The target is 2-amino-4-hydroxy-6-hydroxymethyldihydropteridine diphosphokinase from the Terrabacteria group.

Target sequence: MTVAYLSLGANVGDRAGNLAAARRLLAVRGARPLRASSVRETEPFGVTDQPRFLNQVIEVDWTAGPRELLAAAKAVEAAVGRTPTYRWGPREIDVDILLFGDESVADPDLVIPHPGLGEREFVRELLVELRPDLVRT

Starting minibinder sequence: NEIEEFIENFLEIVEDVLEDKGFSEEKIEEVLEMFREEIREEFKKHPYISKEVYKEIFLKMLDLLAEVVQ

Computed backbone of the complex, before any changes:
């Protein structure tokens, strides 16, 4: 059993509802939420034409490996995108793996710790709400 | 039509989850029919079908699915 940290981001449709749906779908697929950060509204990276994001970091309990957690995250993104009220372009939700226990992964399609931890201050701030011991990571 | 589309999309989620958890085809069909009936009953409770109603029902049905797979 491994404790992992996921970043949830939503910038289209019912953003708060999409965060709630994602948390529930993760639980249904075995990524049981243990704790959640506050929700933070941010501007989209780079381009100014996109809507603002709601972001949340969650701590989950997981019994398989990081590739299986990635598959679950992708299934959740797809499921949220299937709701009839939110048939938008790419996805209504982003689910990223920030940390997976103390493991490091450097695959083309899966990098843990997630590069966003080094690139986006708000991501670190939300993670630190759950893991204050990681102030400088 | 929109309600039936909602039902079909939700049942695909249910089917995917139950297959992942190793449920038999017979049990999966039983659960899918239960959800079809539950979703239709939930929509009947609302005099107006807004986007908020769809979201409310979606989240409620996910909570029920969590109970089924527990």

All structures and binding outcomes here are predictions from computer models, and none was measured.

The first trial, K51S, was predicted to strengthen binding over the starting design. In the binder's third helix, Lys51 had packed against the target's Thr85, whereas serine only grazed Arg87 and Trp88 in the same loop. Meanwhile, the binder's Glu2 gained packing against Arg87, and its Glu12 and Asp16 gained contacts with the target's Arg82. Removing a long, positive side chain may have let this arginine-rich loop sit closer. The variant became the current lead.

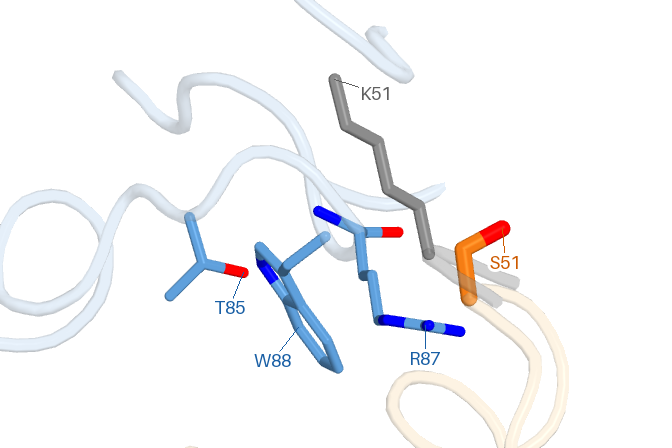
K51S, with the old side chain in gray, the new one in orange, and the target's Thr85, Arg87 and Trp88 in blue. The close-ups each come from a single predicted structure, whose polar contacts are dashed; a bond that most other predictions lack is treated as absent in the text.

D16S seemed to hurt binding in the model. Asp16, in the binder's first helix, gave up a salt bridge with the target's Arg82, and serine made a hydrogen bond to Arg29 instead. The binder's Glu12 also lost its packing against Arg82. A neutral hydroxyl was probably a poor substitute for a negative charge between two arginines, and Asp16 stayed.

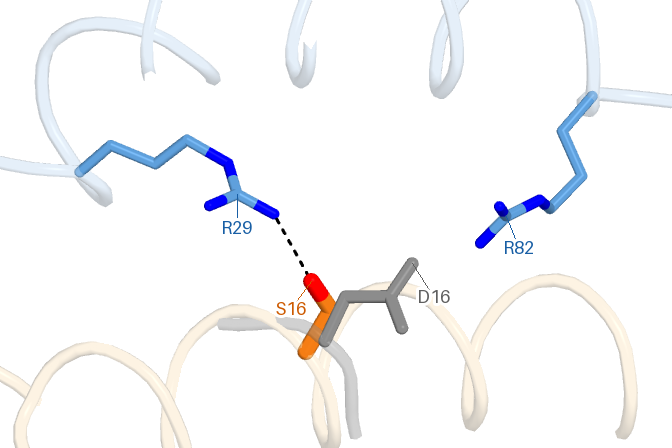
D16S with the target's Arg29 and Arg82.

With I13H in place, predicted binding fell sharply. Ile13, in the first helix, had rested against the target's Ala79. The histidine variant gave no reliable bound structure, so its contacts could not be read, but a polar ring plausibly fitted badly against that small nonpolar surface. The edit was dropped.

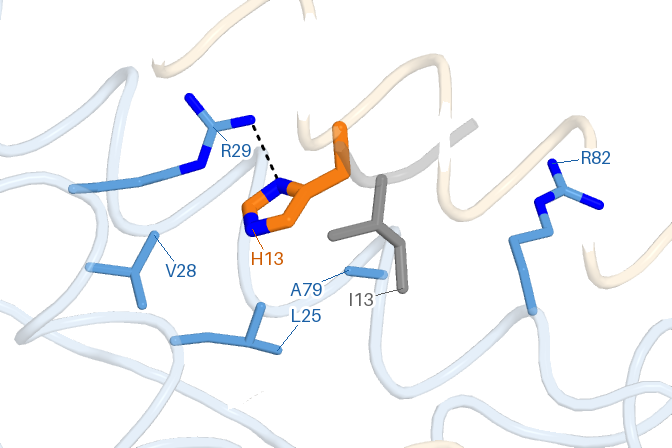
I13H with the target's Leu25, Val28, Arg29, Ala79 and Arg82.

The computed verdict on V17H was much poorer binding. One helical turn further along, the binder's Val17 had packed against the target's Val28 and Arg29. Again the model could not place the binder with confidence. Histidine may have been too bulky or too polar for the spot, and valine was retained.

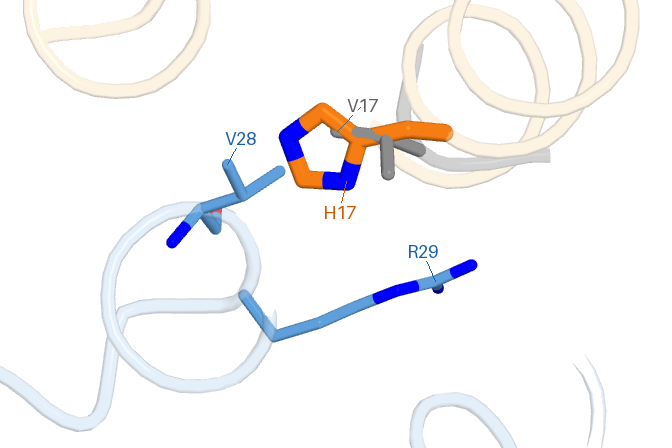
V17H with the target's Val28 and Arg29.

Once K55M was made, binding was expected to be far better. Lys55, in the third helix, had touched the target's Trp88 and Asp14, forming a salt bridge with the latter. Methionine still packed against Asp14 and also reached Gly17, Gly89 and Pro90. Elsewhere, the binder's Glu2 picked up Trp88, while its Asp20 lost a salt bridge to Arg29. Glycines leave the backbone exposed, and covering it with a flexible, nonpolar chain apparently outweighed the lost charge pairs. This became the current lead.

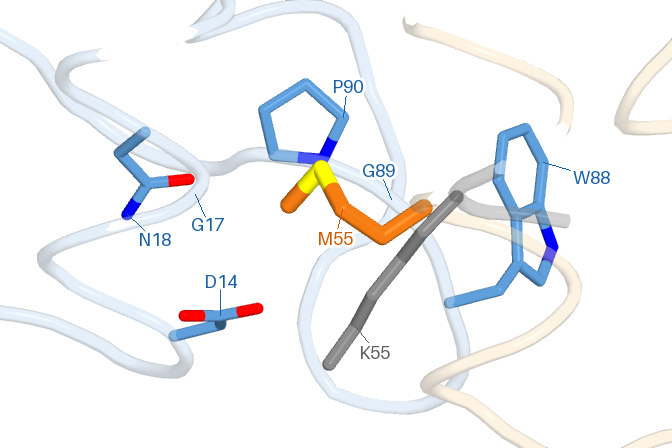
K55M with the target's Asp14, Gly17, Trp88, Gly89 and Pro90.

The M55Y variant was predicted to be a much weaker binder than the current lead. Tyrosine kept the contact with the target's Asp14 and met Arg91, but lost Gly17, Gly89 and Pro90, and the binder's Glu2 let go of Trp88. A broad, rigid ring probably could not follow the surface as methionine had. Met55 stayed.

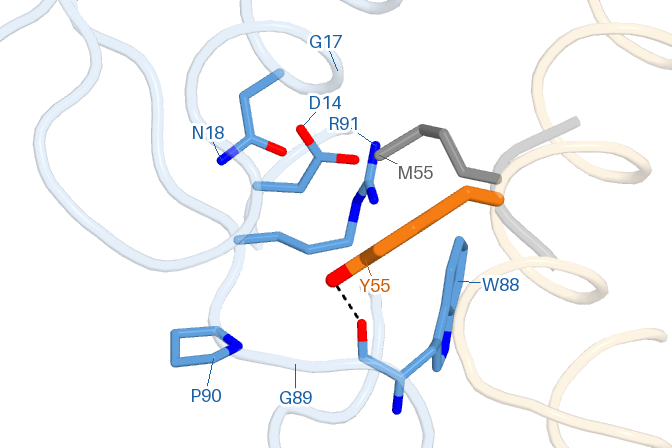
M55Y with the target's Asp14, Gly17, Gly89, Pro90 and Arg91.

In the calculations, D63E weakened binding and was set aside. Both acids at this third-helix position packed against the target's Arg24 and formed a salt bridge with it. The variant even added a backbone hydrogen bond from the binder's Leu59 to Arg24 and restored the bridge from its Asp20 to Arg29. The contacts did not explain the loss, although a longer side chain may cost more to hold still.

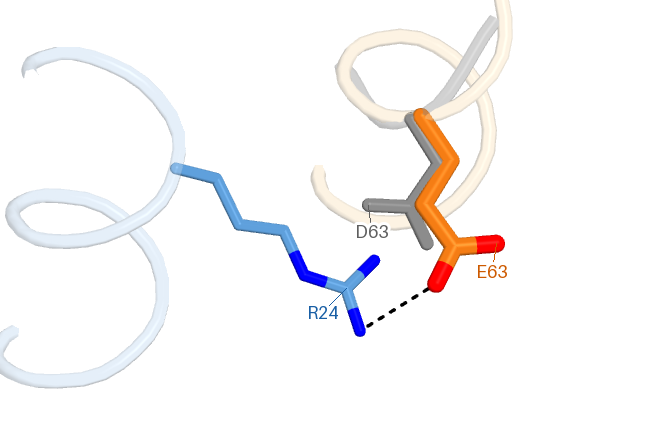
D63E with the target's Arg24.

V17A looked roughly neutral for predicted binding. Alanine only brushed the target's Val28 and Arg29, where valine had packed against both. Taken with the histidine result, this suggested that the position contributed little but could not accept a large polar ring. The current lead kept valine.

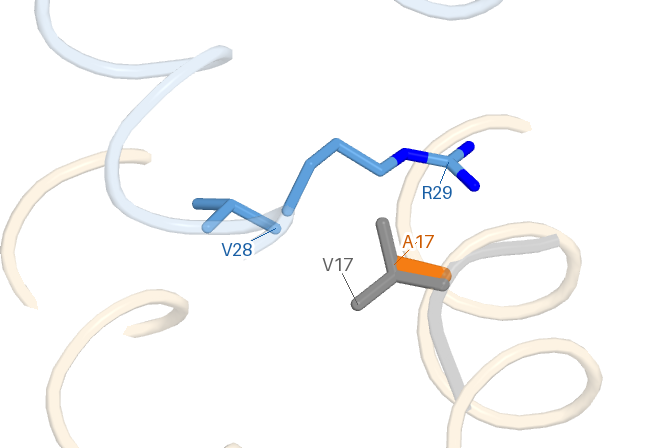
V17A with the target's Val28 and Arg29.

With A66L in place, modelled binding rose. Near the end of the third helix, Ala66 had scarcely reached the target's Val28, while leucine packed against both Ala27 and Val28. The binder's Glu5 also gained a salt bridge with Arg87, and its Glu2 lost contact with Trp88. The larger side chain probably helped by covering nonpolar surface that alanine had left open. The edit joined the current lead.

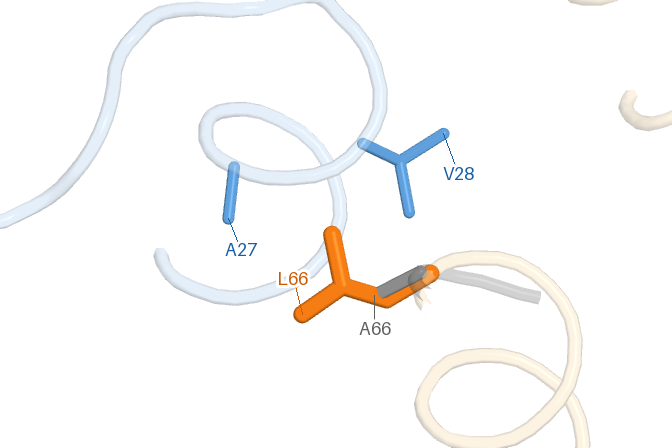
A66L with the target's Ala27 and Val28.

For E2P, the prediction was about steady binding. In the current lead, Glu2 at the start of the first helix only skimmed the target's Pro84, and proline made no lasting contact. The salt bridge from the binder's Glu5 to Arg87 disappeared at little apparent cost, suggesting that this end of the helix was peripheral. The edit was not kept.

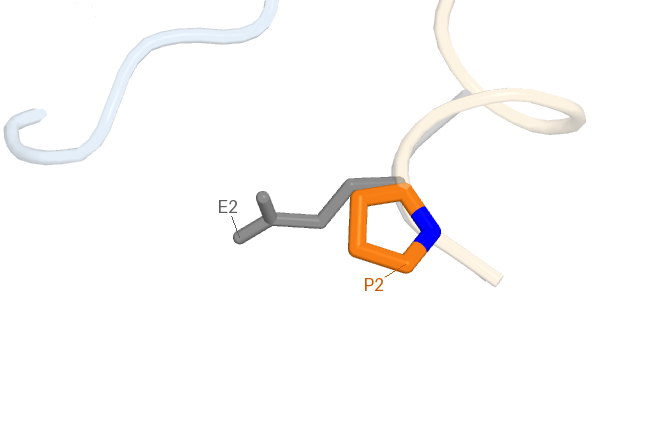
E2P, with no target residue close enough to be drawn.

When L62V was made, binding was expected to be comparable. Leu62, in the third helix, had packed against the target's Ala21, Arg24 and Leu25, and the shorter valine missed Ala21. The binder's Lys21 gained a hydrogen bond to the backbone of the target's Val28, while its Glu5, Val17 and Asp63 each lost a contact. The gains and losses may have cancelled, and leucine stayed.

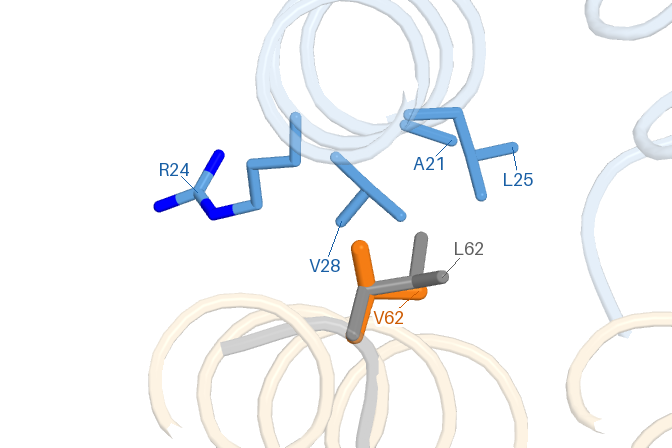
L62V with the target's Ala21, Arg24, Leu25 and Val28.

The D63V variant was computed to bind far more weakly than the current lead and was discarded. Valine still packed against the target's Arg24 but could not form aspartate's salt bridge, and the bridge from the binder's Glu5 to Arg87 also went. Nonpolar contact alone apparently could not replace a partner for the charge of Arg24.

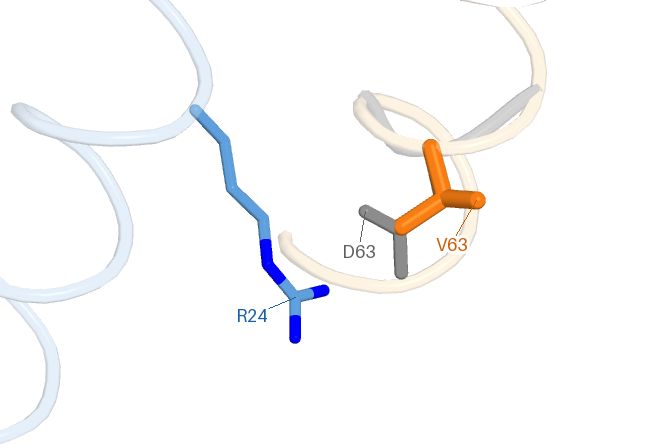
D63V with the target's Arg24.

F58V was predicted to leave binding about unchanged. Phe58, in the third helix, had lain against the target's Ala21, whereas valine made only a glancing contact with Pro84. The binder's Glu2 and Val69 gained packing against Arg87 and Val28, respectively, and its Asp16 lost a salt bridge, by then with Arg29. The aromatic ring seemed dispensable, but the current lead retained it.

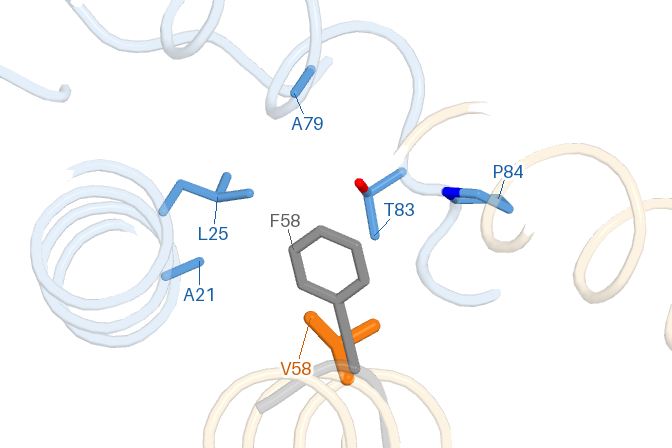
F58V with the target's Ala21 and Pro84.

M55P appeared to hurt modelled binding. Methionine had packed against the target's Asp14 and Gly17, while proline hardly reached Asp14. New contacts from the binder's Lys21, Phe58 and Val69 came with the loss of Glu5's salt bridge. Proline probably lacked the necessary reach and may also have strained the helix, so methionine remained.

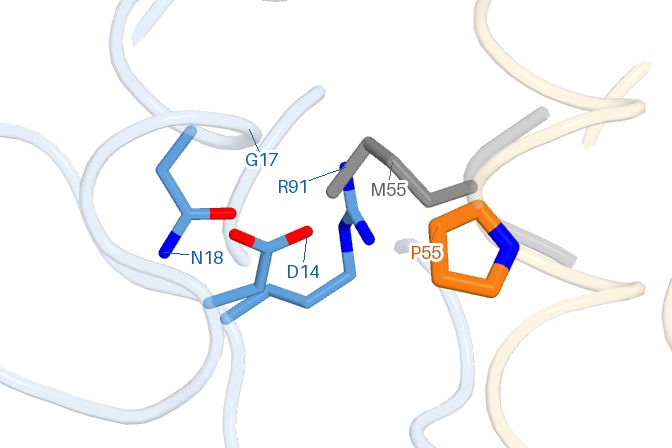
M55P with the target's Asp14 and Gly17.

With D63N in place, predicted binding fell. Asparagine, similar in size to aspartate but uncharged, offered the target's Arg24 a hydrogen bond in place of the salt bridge and packing. The binder's Glu5 again lost Arg87. Together, the substitutions here suggested that both charge and short length mattered, and Asp63 stayed.

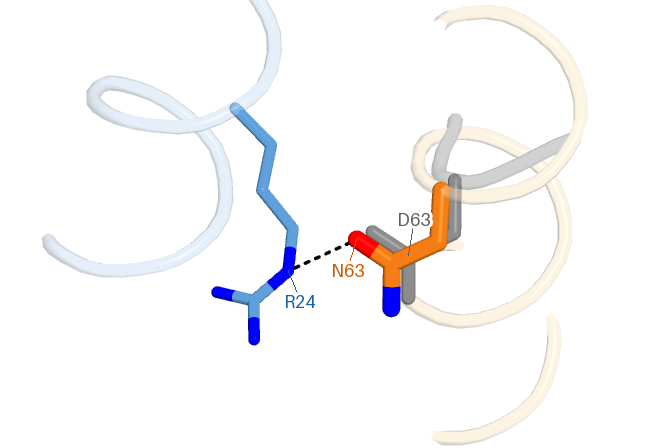
D63N with the target's Arg24.

The computed verdict on L62I was improved binding. Like leucine, isoleucine packed against the target's Ala21, Arg24 and Leu25. The binder's Lys21 gained a hydrogen bond to the backbone of Val28 and its Val69 packed against that residue, while its Val17 and Asp63 lost some packing. Valine had produced similar shifts without a benefit, so the gain may have come from combining branching near the backbone with enough length to reach Ala21. This became the current lead.

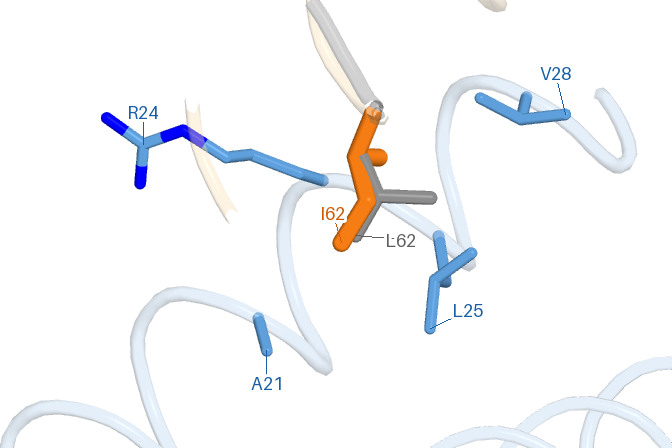
L62I with the target's Ala21, Arg24, Leu25 and Val28.

After S51G, binding was expected to be much the same. Serine had lightly touched the target's Arg87, Trp88 and Gly89, and glycine still grazed Arg87 and Trp88. This supported the idea that the earlier gain came from removing lysine rather than adding a hydroxyl. Serine was kept.

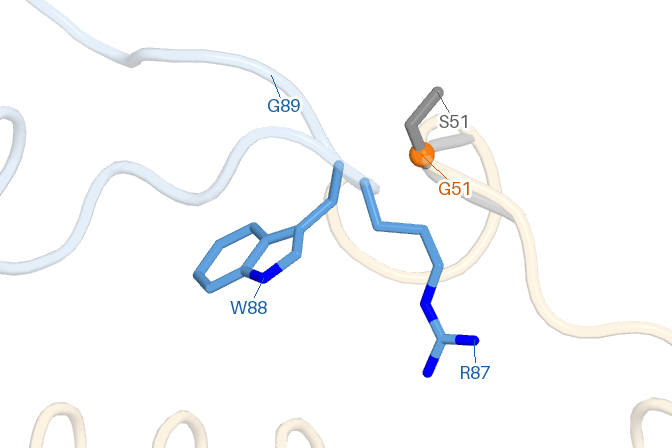
S51G with the target's Arg87, Trp88 and Gly89.

The F58E variant was predicted to be a far weaker binder than the current lead. Phenylalanine had packed against the target's Ala21 and Arg91. With glutamate, the binder adopted a different pose, in which the new side chain formed salt bridges with Arg23 and Arg24. Since valine had been tolerated, the likely problem was placing a charge against a nonpolar patch. The edit was dropped.

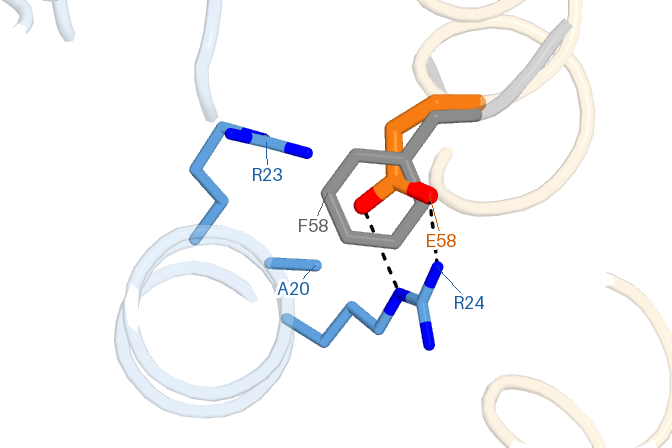
F58E with the target's Ala20, Arg23 and Arg24, the old binder laid onto the new pose.

In the model, Y54L left binding about level. At this third-helix position, tyrosine and leucine both packed against the target's Trp88, suggesting that nonpolar contact sufficed without a ring or hydroxyl. Tyrosine stayed.

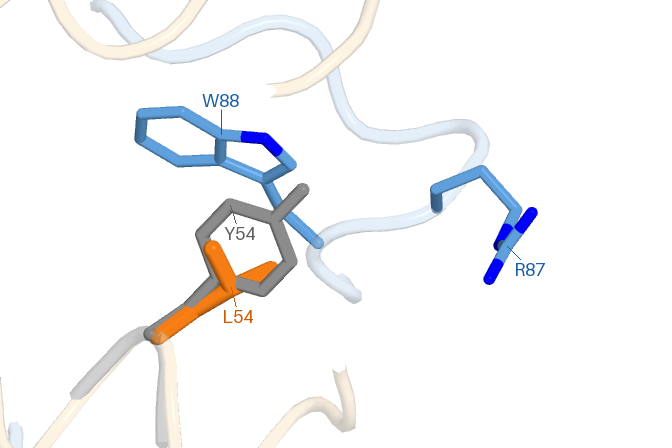
Y54L with the target's Arg87 and Trp88.

The best design overall carried K51S, K55M, L62I and A66L. It was predicted to bind far better than the starting design, with a confidently modelled interface.

Final sequence: NEIEEFIENFLEIVEDVLEDKGFSEEKIEEVLEMFREEIREEFKKHPYISSEVYMEIFLKMIDLLLEVVQ

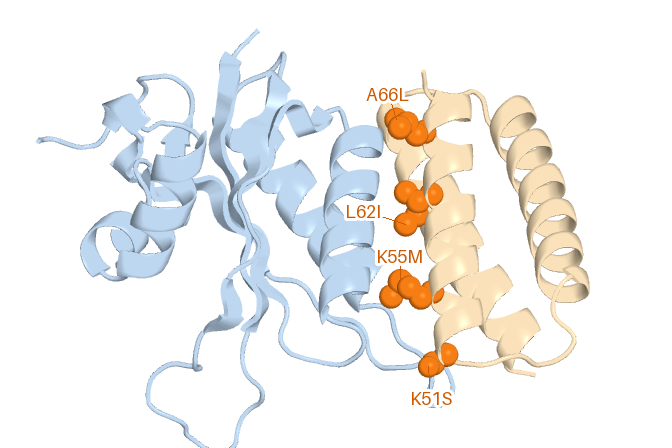
The final complex, with the target in pale blue, the binder in pale orange, and side chains that differ from the start as orange spheres.

For this target, the predictions favor a nonpolar face on the binder's third helix, supported by the first helix and edged with acids. That face does best with flexible methionine at position 55 against the target's Asp14 and Gly17, isoleucine at 62 against Ala21, Arg24 and Leu25, and leucine at 66 against Ala27 and Val28. Binder position 51 does well with a small side chain, while 54 and 58 accept smaller nonpolar ones. On the first helix, the predictions favor keeping Ile13 against the target's Ala79 and a small nonpolar residue at 17. They also favor aspartate at binder position 63 for the target's Arg24, and at 16 near its Arg29 and Arg82.

The changes they disfavor in the binder are histidine at 13 or 17, lysine at 51, lysine, tyrosine or proline at 55, glutamate at 58, and loss of the charge at 16 or 63. Even lengthening Asp63 to glutamate is predicted to cost binding, so a salt bridge alone does not guarantee a good fit.